A tryptophan on a helix, with a loop tyrosine close by, is the landmark of this site on an MPN domain-containing protein from a Nitrososphaeria archaeon. The binder is a nanobody, and each trial mutates the running best design. Structures and effects on binding all come from computational prediction, not measurement.

Target: MTILFSRVDLNKIIEHCWAEYPYEACGILAGLIRGEEKTVTRIYSTRNTLRSATRYQVDPEEQVRVFEEIEESRLDLIGFYHSHPSFTAQPSGIDEKHAYYPEQSYVIISLMGGEAEVRSYVWRDRFLEEAVQVVE

Starting nanobody: DVQLVESGGGLVQPGGSLRLSCAASESIADVVVLAWYRQGPGEQRELVAVINRGGNTVYADSVKGRFTISRDNAKNMVYLLMSNLRPEDTAVYYCNRNKLNPWGQGTQVTVSS

Predicted structure:
């Protein structure tokens, strides 16, 4: 299983994560799913209602609007992203409580140490790491 | 496209101080991330310090407590104040928008042992 980002989109995600630092940023990923390959073609930077360095919640009204836009655009909902401002890109027990959607990607961006580290996971009774690829 | 030009490097004794400057060609007020990097002889380029638009900073462990990054949006400048310099800080220093810009020529800092 692989998730593909353009360099441009990944840079937009990382900039969003830095703009919210030291708080967690979050957002929604859409694109095309073909077999075991997920291609992100649209990102939605969403509001974190918790203003927390260790927790996030996507604004529920924004989530509904974004899901409707994804459906109208005939795109697949690929998953979600959030940042760990001061922790590694490993999912936490809190992240497990957000994992309602099997097969969707949960992308974590760590800013620990000042260098962005990006990892992706799929939930199947536990987080399983998914390969991240970047198209330049 | 913001162009960034580094200056202020030089030869300094161990324990000394330098302030590096990074001049931007355009306003940096809305630039989300600005950072300093360095590359020592035969080494890979490494992150030194980051500052976001809100003024929050992150430092590499090797420079914490010795280096200070700042930005002056009115002057379109980014600074790196380096204190208590060590020979291992010898490198070419670069300013960038979190690796989004082409790399400039950098500014050489040499700490003599």
């Amino acid at each position: 299983m692989t998730i593909l980002f353009s360099r441009v989109d990944l840079n937009k995600i990382i900039e969003h994560c830095w703009a919210e630092y030291p708080y967690e940023a979050c957002g929604i990923l859409a694109g095309l799913i073909r077999g075991e390959e997920k291609t992100v073609t649209r990102i939605y930077s969403t509001r974190n209602t918790l203003r927390s360095a260790t927790r996030y919640q996507v604004d529920p009204e924004e989530q509904v609007r974004v899901f409707e836009e994804i459906e109208e655009s005939r795109l697949d909902l690929i998953g979600f992203y959030h940042s760990h401002p001061s922790f590694t890109a490993q999912p936490s027990g809190i992240d497990e409580k957000h994992a309602y959607y099997p097969e969707q990607s949960y992308v974590i961006i760590s800013l620990m140490g000042g260098e962005a580290e990006v990892r992706s996971y799929v939930w199947r009774d536990r987080f399983l790491e998914e390969a991240v690829q970047v198209v330049e | 496209d913001v162009q960034l030009v580094e200056s202020g490097g030089g030869l300094v004794q161990p324990g000394g101080s330098l302030r590096l400057s990074c001049a931007a060609s355009e306003s940096i007020a809305d630039v989300v991330v600005l950072a300093w990097y360095r590359q020592g002889p035969g080494e890979q380029r490494e992150l030194v310090a980051v500052i976001n638009r809100g003024g929050n900073t992150v430092y590499a462990d090797s420079v914490k407590g010795r280096f200070t990054i700042s930005r002056d949006n009115a002057k379109n400048m980014v600074y790196l104040l380096m204190s208590n310099l060590r020979p291992e800080d010898t490198a070419v220093y670069y300013c960038n928008r979190n690796k989004l810009n082409p790399w400039g020529q950098g500014t050489q800092v040499t700490v003599s042992s």

Numbering runs sequentially along each chain and follows no antibody scheme. At the start, the nanobody's CDR1 and CDR2 loops gather around the target's Trp18 and Tyr21, while CDR3 reaches its Asn11, Glu15 and Glu115.

## Trial 1: position 53

Q: Is the nanobody a worse binder than the starting design after Arg53 to Ser?

A: No, it is predicted to bind better. In CDR2, Arg53 only grazes the target's Ala19, and serine makes no lasting contact. Shedding a long, charged side chain that does little may help, though the contacts don't explain the gain. This becomes the running best.

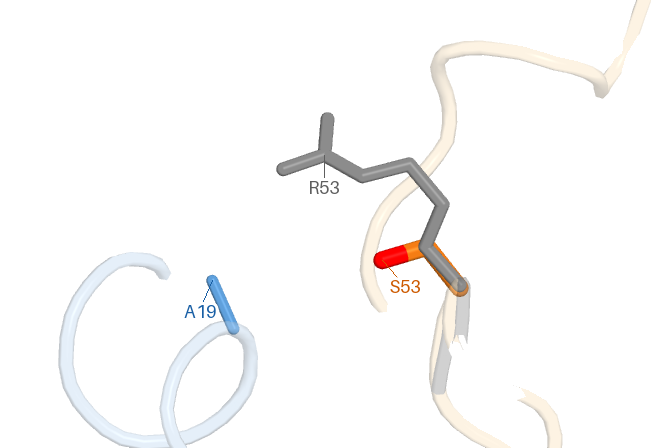
Arg53 to Ser beside the target's Ala19, with the old side chain gray, the new one orange and target residues blue. Throughout, dashed lines are the polar contacts of just the one model drawn; only those that persist from model to model count as bonds in the text.

## Trial 2: position 56

Q: Should the Asn56 to Val variant bind worse than the running best?

A: Yes, far worse in the prediction. Asn56 in CDR2 rests against the target's Tyr21, whereas the variant has no reliable placement. Valine branches close to the backbone, which may suit this spot less than a flat amide does.

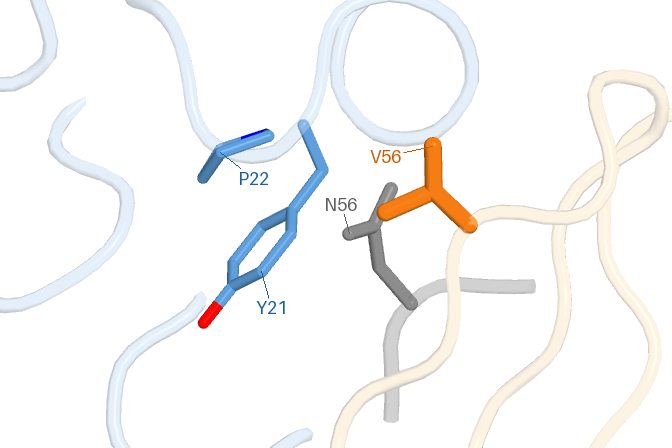
Asn56 to Val near the target's Tyr21 and Pro22.

## Trial 3: positions 33, 97 and 99

Q: Do Val33 to Leu, Arg97 to Lys and Lys99 to Arg raise, lower or preserve binding?

A: They lower predicted binding sharply. Val33 in CDR1 touches the target's Trp18, while Arg97 and Lys99 in CDR3 form salt bridges with its Glu15 and Glu115. The charges survive, yet no convincing complex emerges. Side-chain shape may matter, but no single mutation can be blamed.

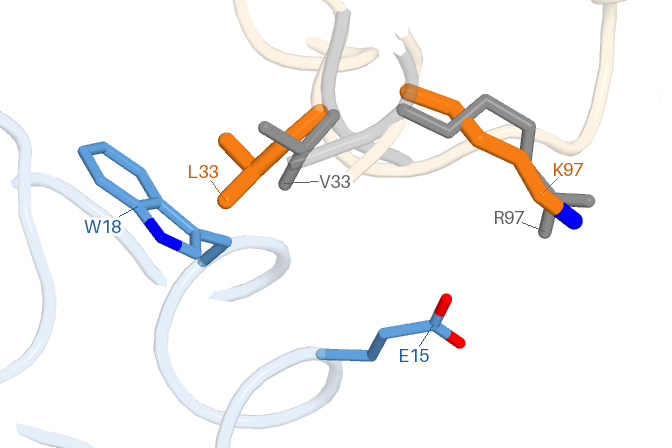
Val33 to Leu and Arg97 to Lys, overlaid on the earlier pose, with the target's Glu15 and Trp18.

## Trial 4: position 100

Q: Is binding preserved with Leu100 to Met?

A: No, predicted binding is greatly reduced. Leu100 in CDR3 leans on the target's Asn11, and with methionine the docking becomes uncertain. Both are hydrophobic, so the slimmer, more flexible chain may simply be a poorer anchor.

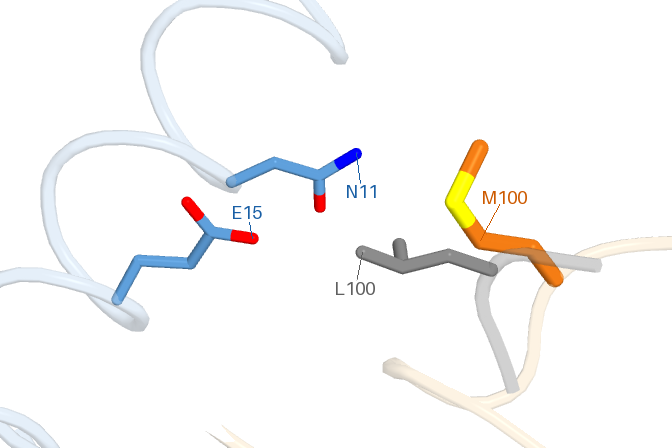
Leu100 to Met, overlaid on the earlier pose, near the target's Asn11 and Glu15.

## Trial 5: positions 33, 50 and 52

Q: Do Val33 to Glu, Val50 to Tyr and Asn52 to Gln improve the fit?

A: No, modelled binding becomes far worse, with no dependable pose. Both valines touch the target's Trp18, and Asn52 hydrogen-bonds to its backbone at Trp18 and Tyr21. Added charge, bulk or length could each disturb this cluster.

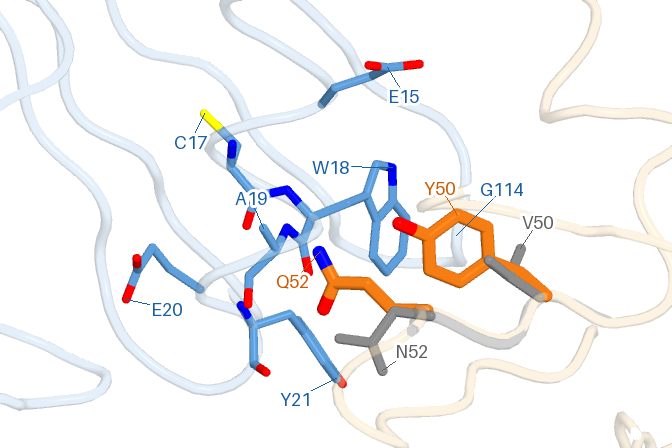
Asn52 to Gln and Val50 to Tyr, overlaid on the earlier pose, around the target's Trp18, Tyr21 and Gly114.

## Trial 6: position 58

Q: Is binding worse or better with Val58 to Thr?

A: Much worse, by prediction. Val58 in CDR2 nestles among the target's Trp18, Tyr21, Gly113 and Gly114, and the variant finds no clear binding mode. Threonine keeps the shape but trades a methyl for a hydroxyl, suggesting that this niche prefers a nonpolar side chain.

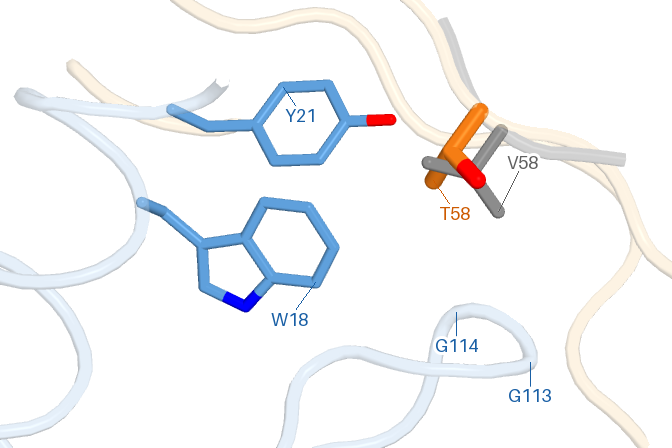
Val58 to Thr among the target's Trp18, Tyr21, Gly113 and Gly114.

## Trial 7: positions 33, 52 and 100

Q: Is the nanobody a worse binder after Val33 to Phe, Asn52 to Lys and Leu100 to Lys?

A: Yes, it is expected to bind far worse, and its position is unresolved. A large ring replaces the valine against the target's Trp18, and lysines replace a backbone-binding amide and the leucine on the target's Asn11. Crowding or misplaced charge could be responsible.

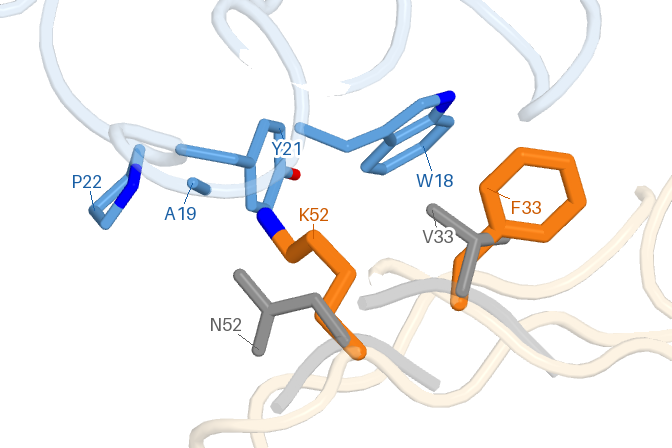
Asn52 to Lys and Val33 to Phe, overlaid on the earlier pose, near the target's Trp18 and Tyr21.

## Trial 8: positions 32, 58 and 100

Q: Should a variant with Val32 to Ile, Val58 to Leu and Leu100 to Thr bind worse than the running best?

A: Yes, predicted binding is much weaker, and no trustworthy pose appears. Val32 in CDR1 touches the target's Trp18 and Ala19, so two contacts with the tryptophan grow as position 100 shrinks. Their effects can't be separated.

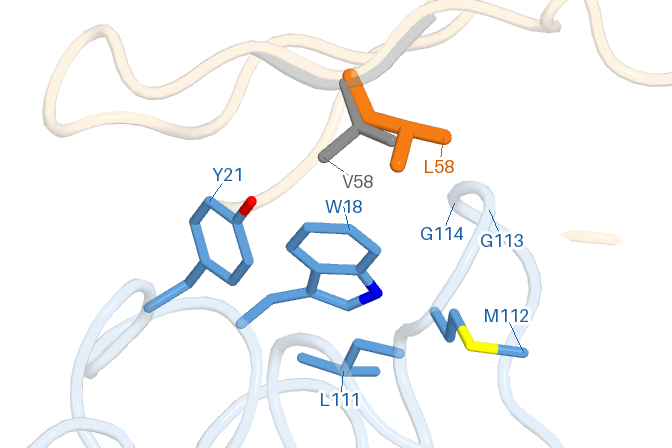
Val58 to Leu, overlaid on the earlier pose, with the target's Trp18, Tyr21 and Leu111 through Gly114.

## Trial 9: positions 32, 58 and 100

Q: Do Val32 to Ile, Val58 to Tyr and Leu100 to Thr raise, lower or preserve binding?

A: They lower computed binding steeply, again leaving the docking in doubt. Tyrosine may be too large for the niche beside the target's Trp18, but the two mutations shared with trial 8 could explain both results.

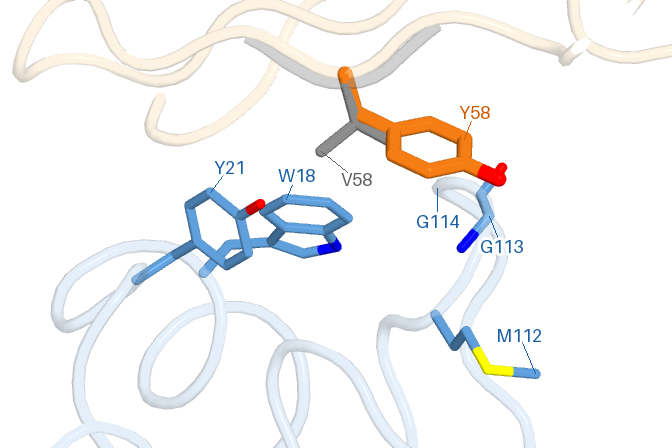
Val58 to Tyr, overlaid on the earlier pose, with the target's Trp18, Tyr21 and Met112 through Gly114.

## Trial 10: positions 32, 52 and 56

Q: Is binding preserved with Val32 to Ile, Asn52 to Tyr and Asn56 to Thr?

A: No, it drops heavily in the prediction, with no settled arrangement. Tyrosine removes the amide that bonds to the target's backbone, and threonine puts a valine-like branch beside the target's Tyr21. Any of the three mutations could contribute.

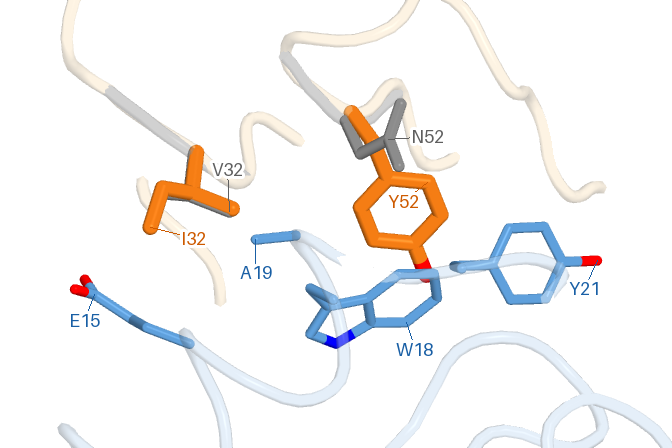
Asn52 to Tyr and Val32 to Ile, overlaid on the earlier pose, near the target's Trp18, Ala19 and Tyr21.

## Trial 11: positions 56, 58 and 100

Q: Do Asn56 to Phe, Val58 to Ile and Leu100 to Tyr improve the fit?

A: Yes, predicted binding improves. Phe56 keeps the contact with the target's Tyr21, and Ile58 stays on its Trp18 and Gly114. Where leucine touched the target's Asn11, Tyr100 lies against its Leu10, Ile14 and Val118 and hydrogen-bonds to the Val118 backbone. A ring with a hydroxyl suits a greasy patch beside a strand.

The nanobody also shifts. Its Asp1 gains a salt bridge with the target's Arg7, while its Asn52 loses both backbone hydrogen bonds. The individual contributions are unclear, and all three mutations join Ser53 in the running best.

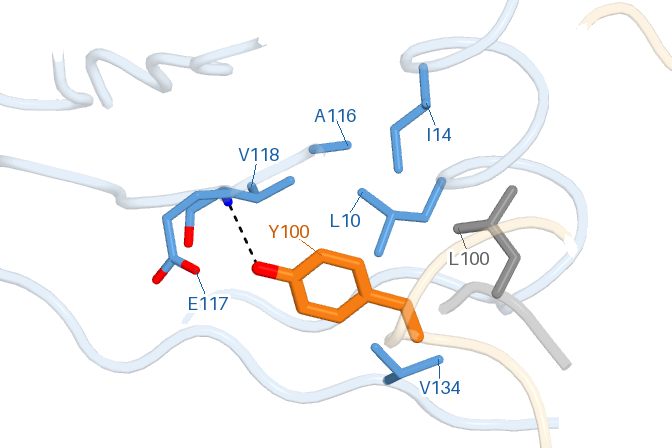
Leu100 to Tyr, with the old binder overlaid on the new pose, near the target's Leu10, Ile14 and Val118.

## Trial 12: positions 31, 56 and 100

Q: Is binding worse or better with Val31 to Ile, Phe56 to Tyr and Tyr100 to Met?

A: Worse, as modelled. Position 31 in CDR1 loses its faint touch on the target's Glu15, and Tyr56 reaches the target's Pro22 as well as Tyr21. Met100 holds none of the tyrosine's contacts. The pose moves, restoring the binder's Asn52 bonds but breaking its Asp1 salt bridge.

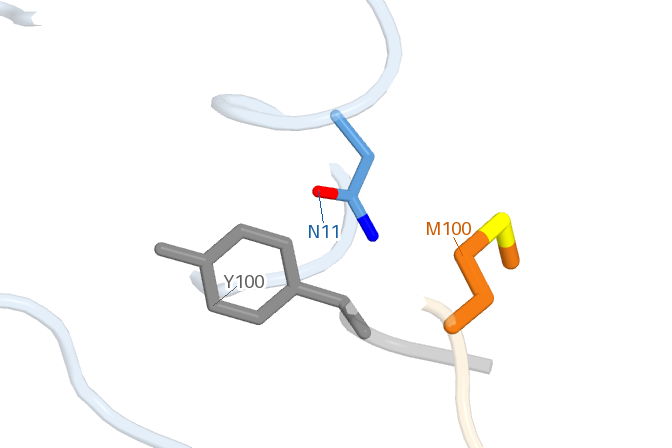
Tyr100 to Met, with the old binder overlaid on the new pose, near the target's Asn11.

## Trial 13: positions 31, 50 and 58

Q: Is the nanobody a worse binder after Val31 to Ala, Val50 to Leu and Ile58 to Leu?

A: Yes, it is predicted to bind far worse. Ala31 makes no steady contact, Leu50 trades the target's Gly114 for Trp18, and Leu58 adds the target's Tyr21. Meanwhile, the binder loses its Asp1 salt bridge and the contact between its framework Leu47 and the target's Glu115. The leucines may nudge it out of place.

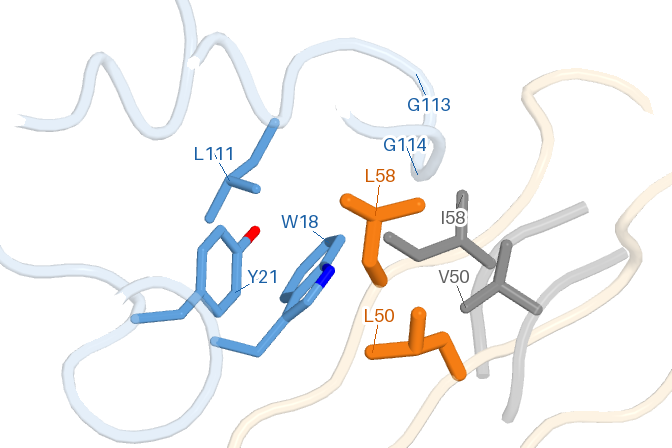
Ile58 to Leu and Val50 to Leu near the target's Trp18, Tyr21 and Gly114.

## Trial 14: positions 56, 101 and 102

Q: Should a variant with Phe56 to Leu, Asn101 to Lys and Pro102 to Ile bind worse than the running best?

A: Yes, far worse by prediction, with no credible placement. Asn101 and Pro102 in CDR3 both touch the target's Arg7, and Asn101 hydrogen-bonds to its Asn11. Lysine could repel that arginine, though losing the rigid proline or the ring against the target's Tyr21 may matter too.

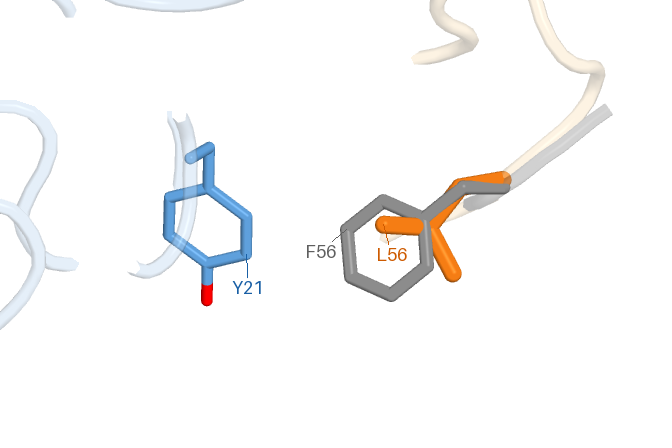
Phe56 to Leu, overlaid on the earlier pose, beside the target's Tyr21.

## Trial 15: position 100

Q: Does Tyr100 to Met alone raise, lower or preserve binding?

A: It lowers predicted binding. Contacts with the target's Leu10, Ile14 and Val118 vanish, and the pose shifts as in trial 12, so this mutation alone could account for that result. The tyrosine appears to anchor the pose. The binder's Asn52 bonds return but evidently don't compensate.

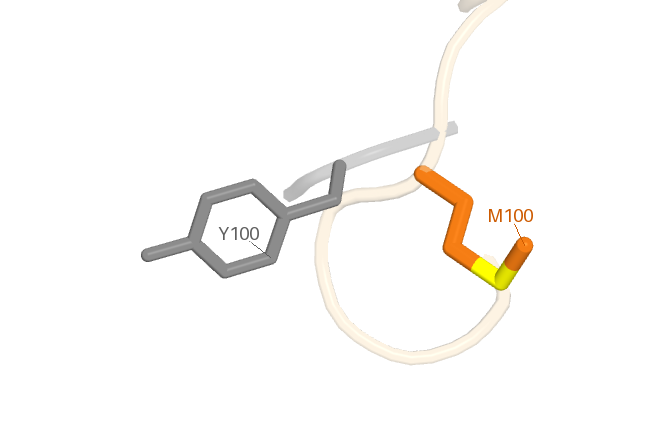
Tyr100 to Met, with the old binder overlaid on the new pose and no target residue near enough to draw.

## Trial 16: positions 31, 98 and 101

Q: Is binding preserved with Val31 to Met, Asn98 to Val and Asn101 to Asp?

A: No, computed binding falls a long way, and the pose becomes unreliable. Both CDR3 asparagines hydrogen-bond to the target's Asn11. Valine's side chain cannot do that, and aspartate's can only accept hydrogen bonds, although Met31 is not ruled out as a cause.

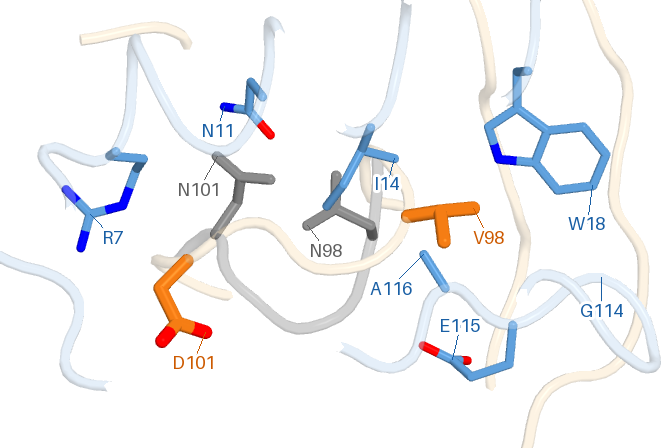
Asn98 to Val and Asn101 to Asp, overlaid on the earlier pose, near the target's Arg7, Asn11 and Ile14.

## What the target wants

The best design comes from trial 11 and carries Ser53, Phe56, Ile58 and Tyr100. Its predicted binding is far better than the start's, though confidence in the modelled interface is only moderate.

Final nanobody: DVQLVESGGGLVQPGGSLRLSCAASESIADVVVLAWYRQGPGEQRELVAVINSGGFTIYADSVKGRFTISRDNAKNMVYLLMSNLRPEDTAVYYCNRNKYNPWGQGTQVTVSS

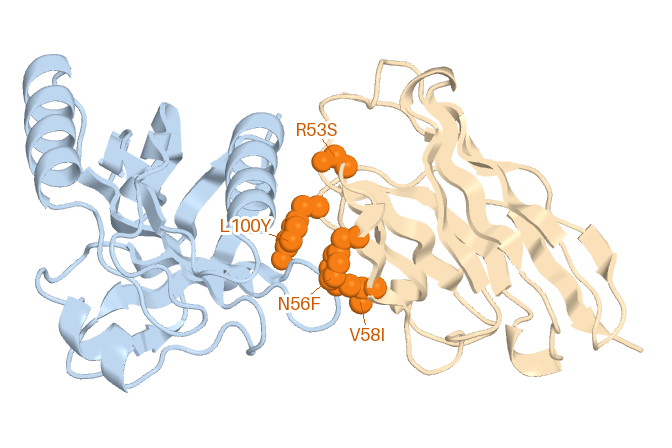
The final complex, with the target pale blue, the binder pale orange and side chains that differ from the start as orange spheres.

The predictions favor tyrosine at binder position 100, covering the target's Leu10, Ile14 and Val118 and bonding to its backbone. Around the target's Trp18 and Gly114, they favor compact nonpolar side chains: valines at binder positions 33 and 50, and isoleucine or valine at 58. A flat side chain at 56, phenylalanine in the best design, suits the target's Tyr21, and serine beats arginine at 53.

Polar partners complete the modelled interface. The binder's Asp1, Arg97 and Lys99 pair with the target's Arg7, Glu15 and Glu117 respectively, its Tyr37 hydrogen-bonds to the target's Glu115, and its Asn98 and Asn101 hold the target's Asn11.

The clearest things to avoid, each tested alone, are valine at 56, threonine at 58 and methionine at 100. Enlarging positions 32, 33, 50 or 52, or replacing the CDR3 asparagines, also fares badly in the predictions, though these were only tried in combination.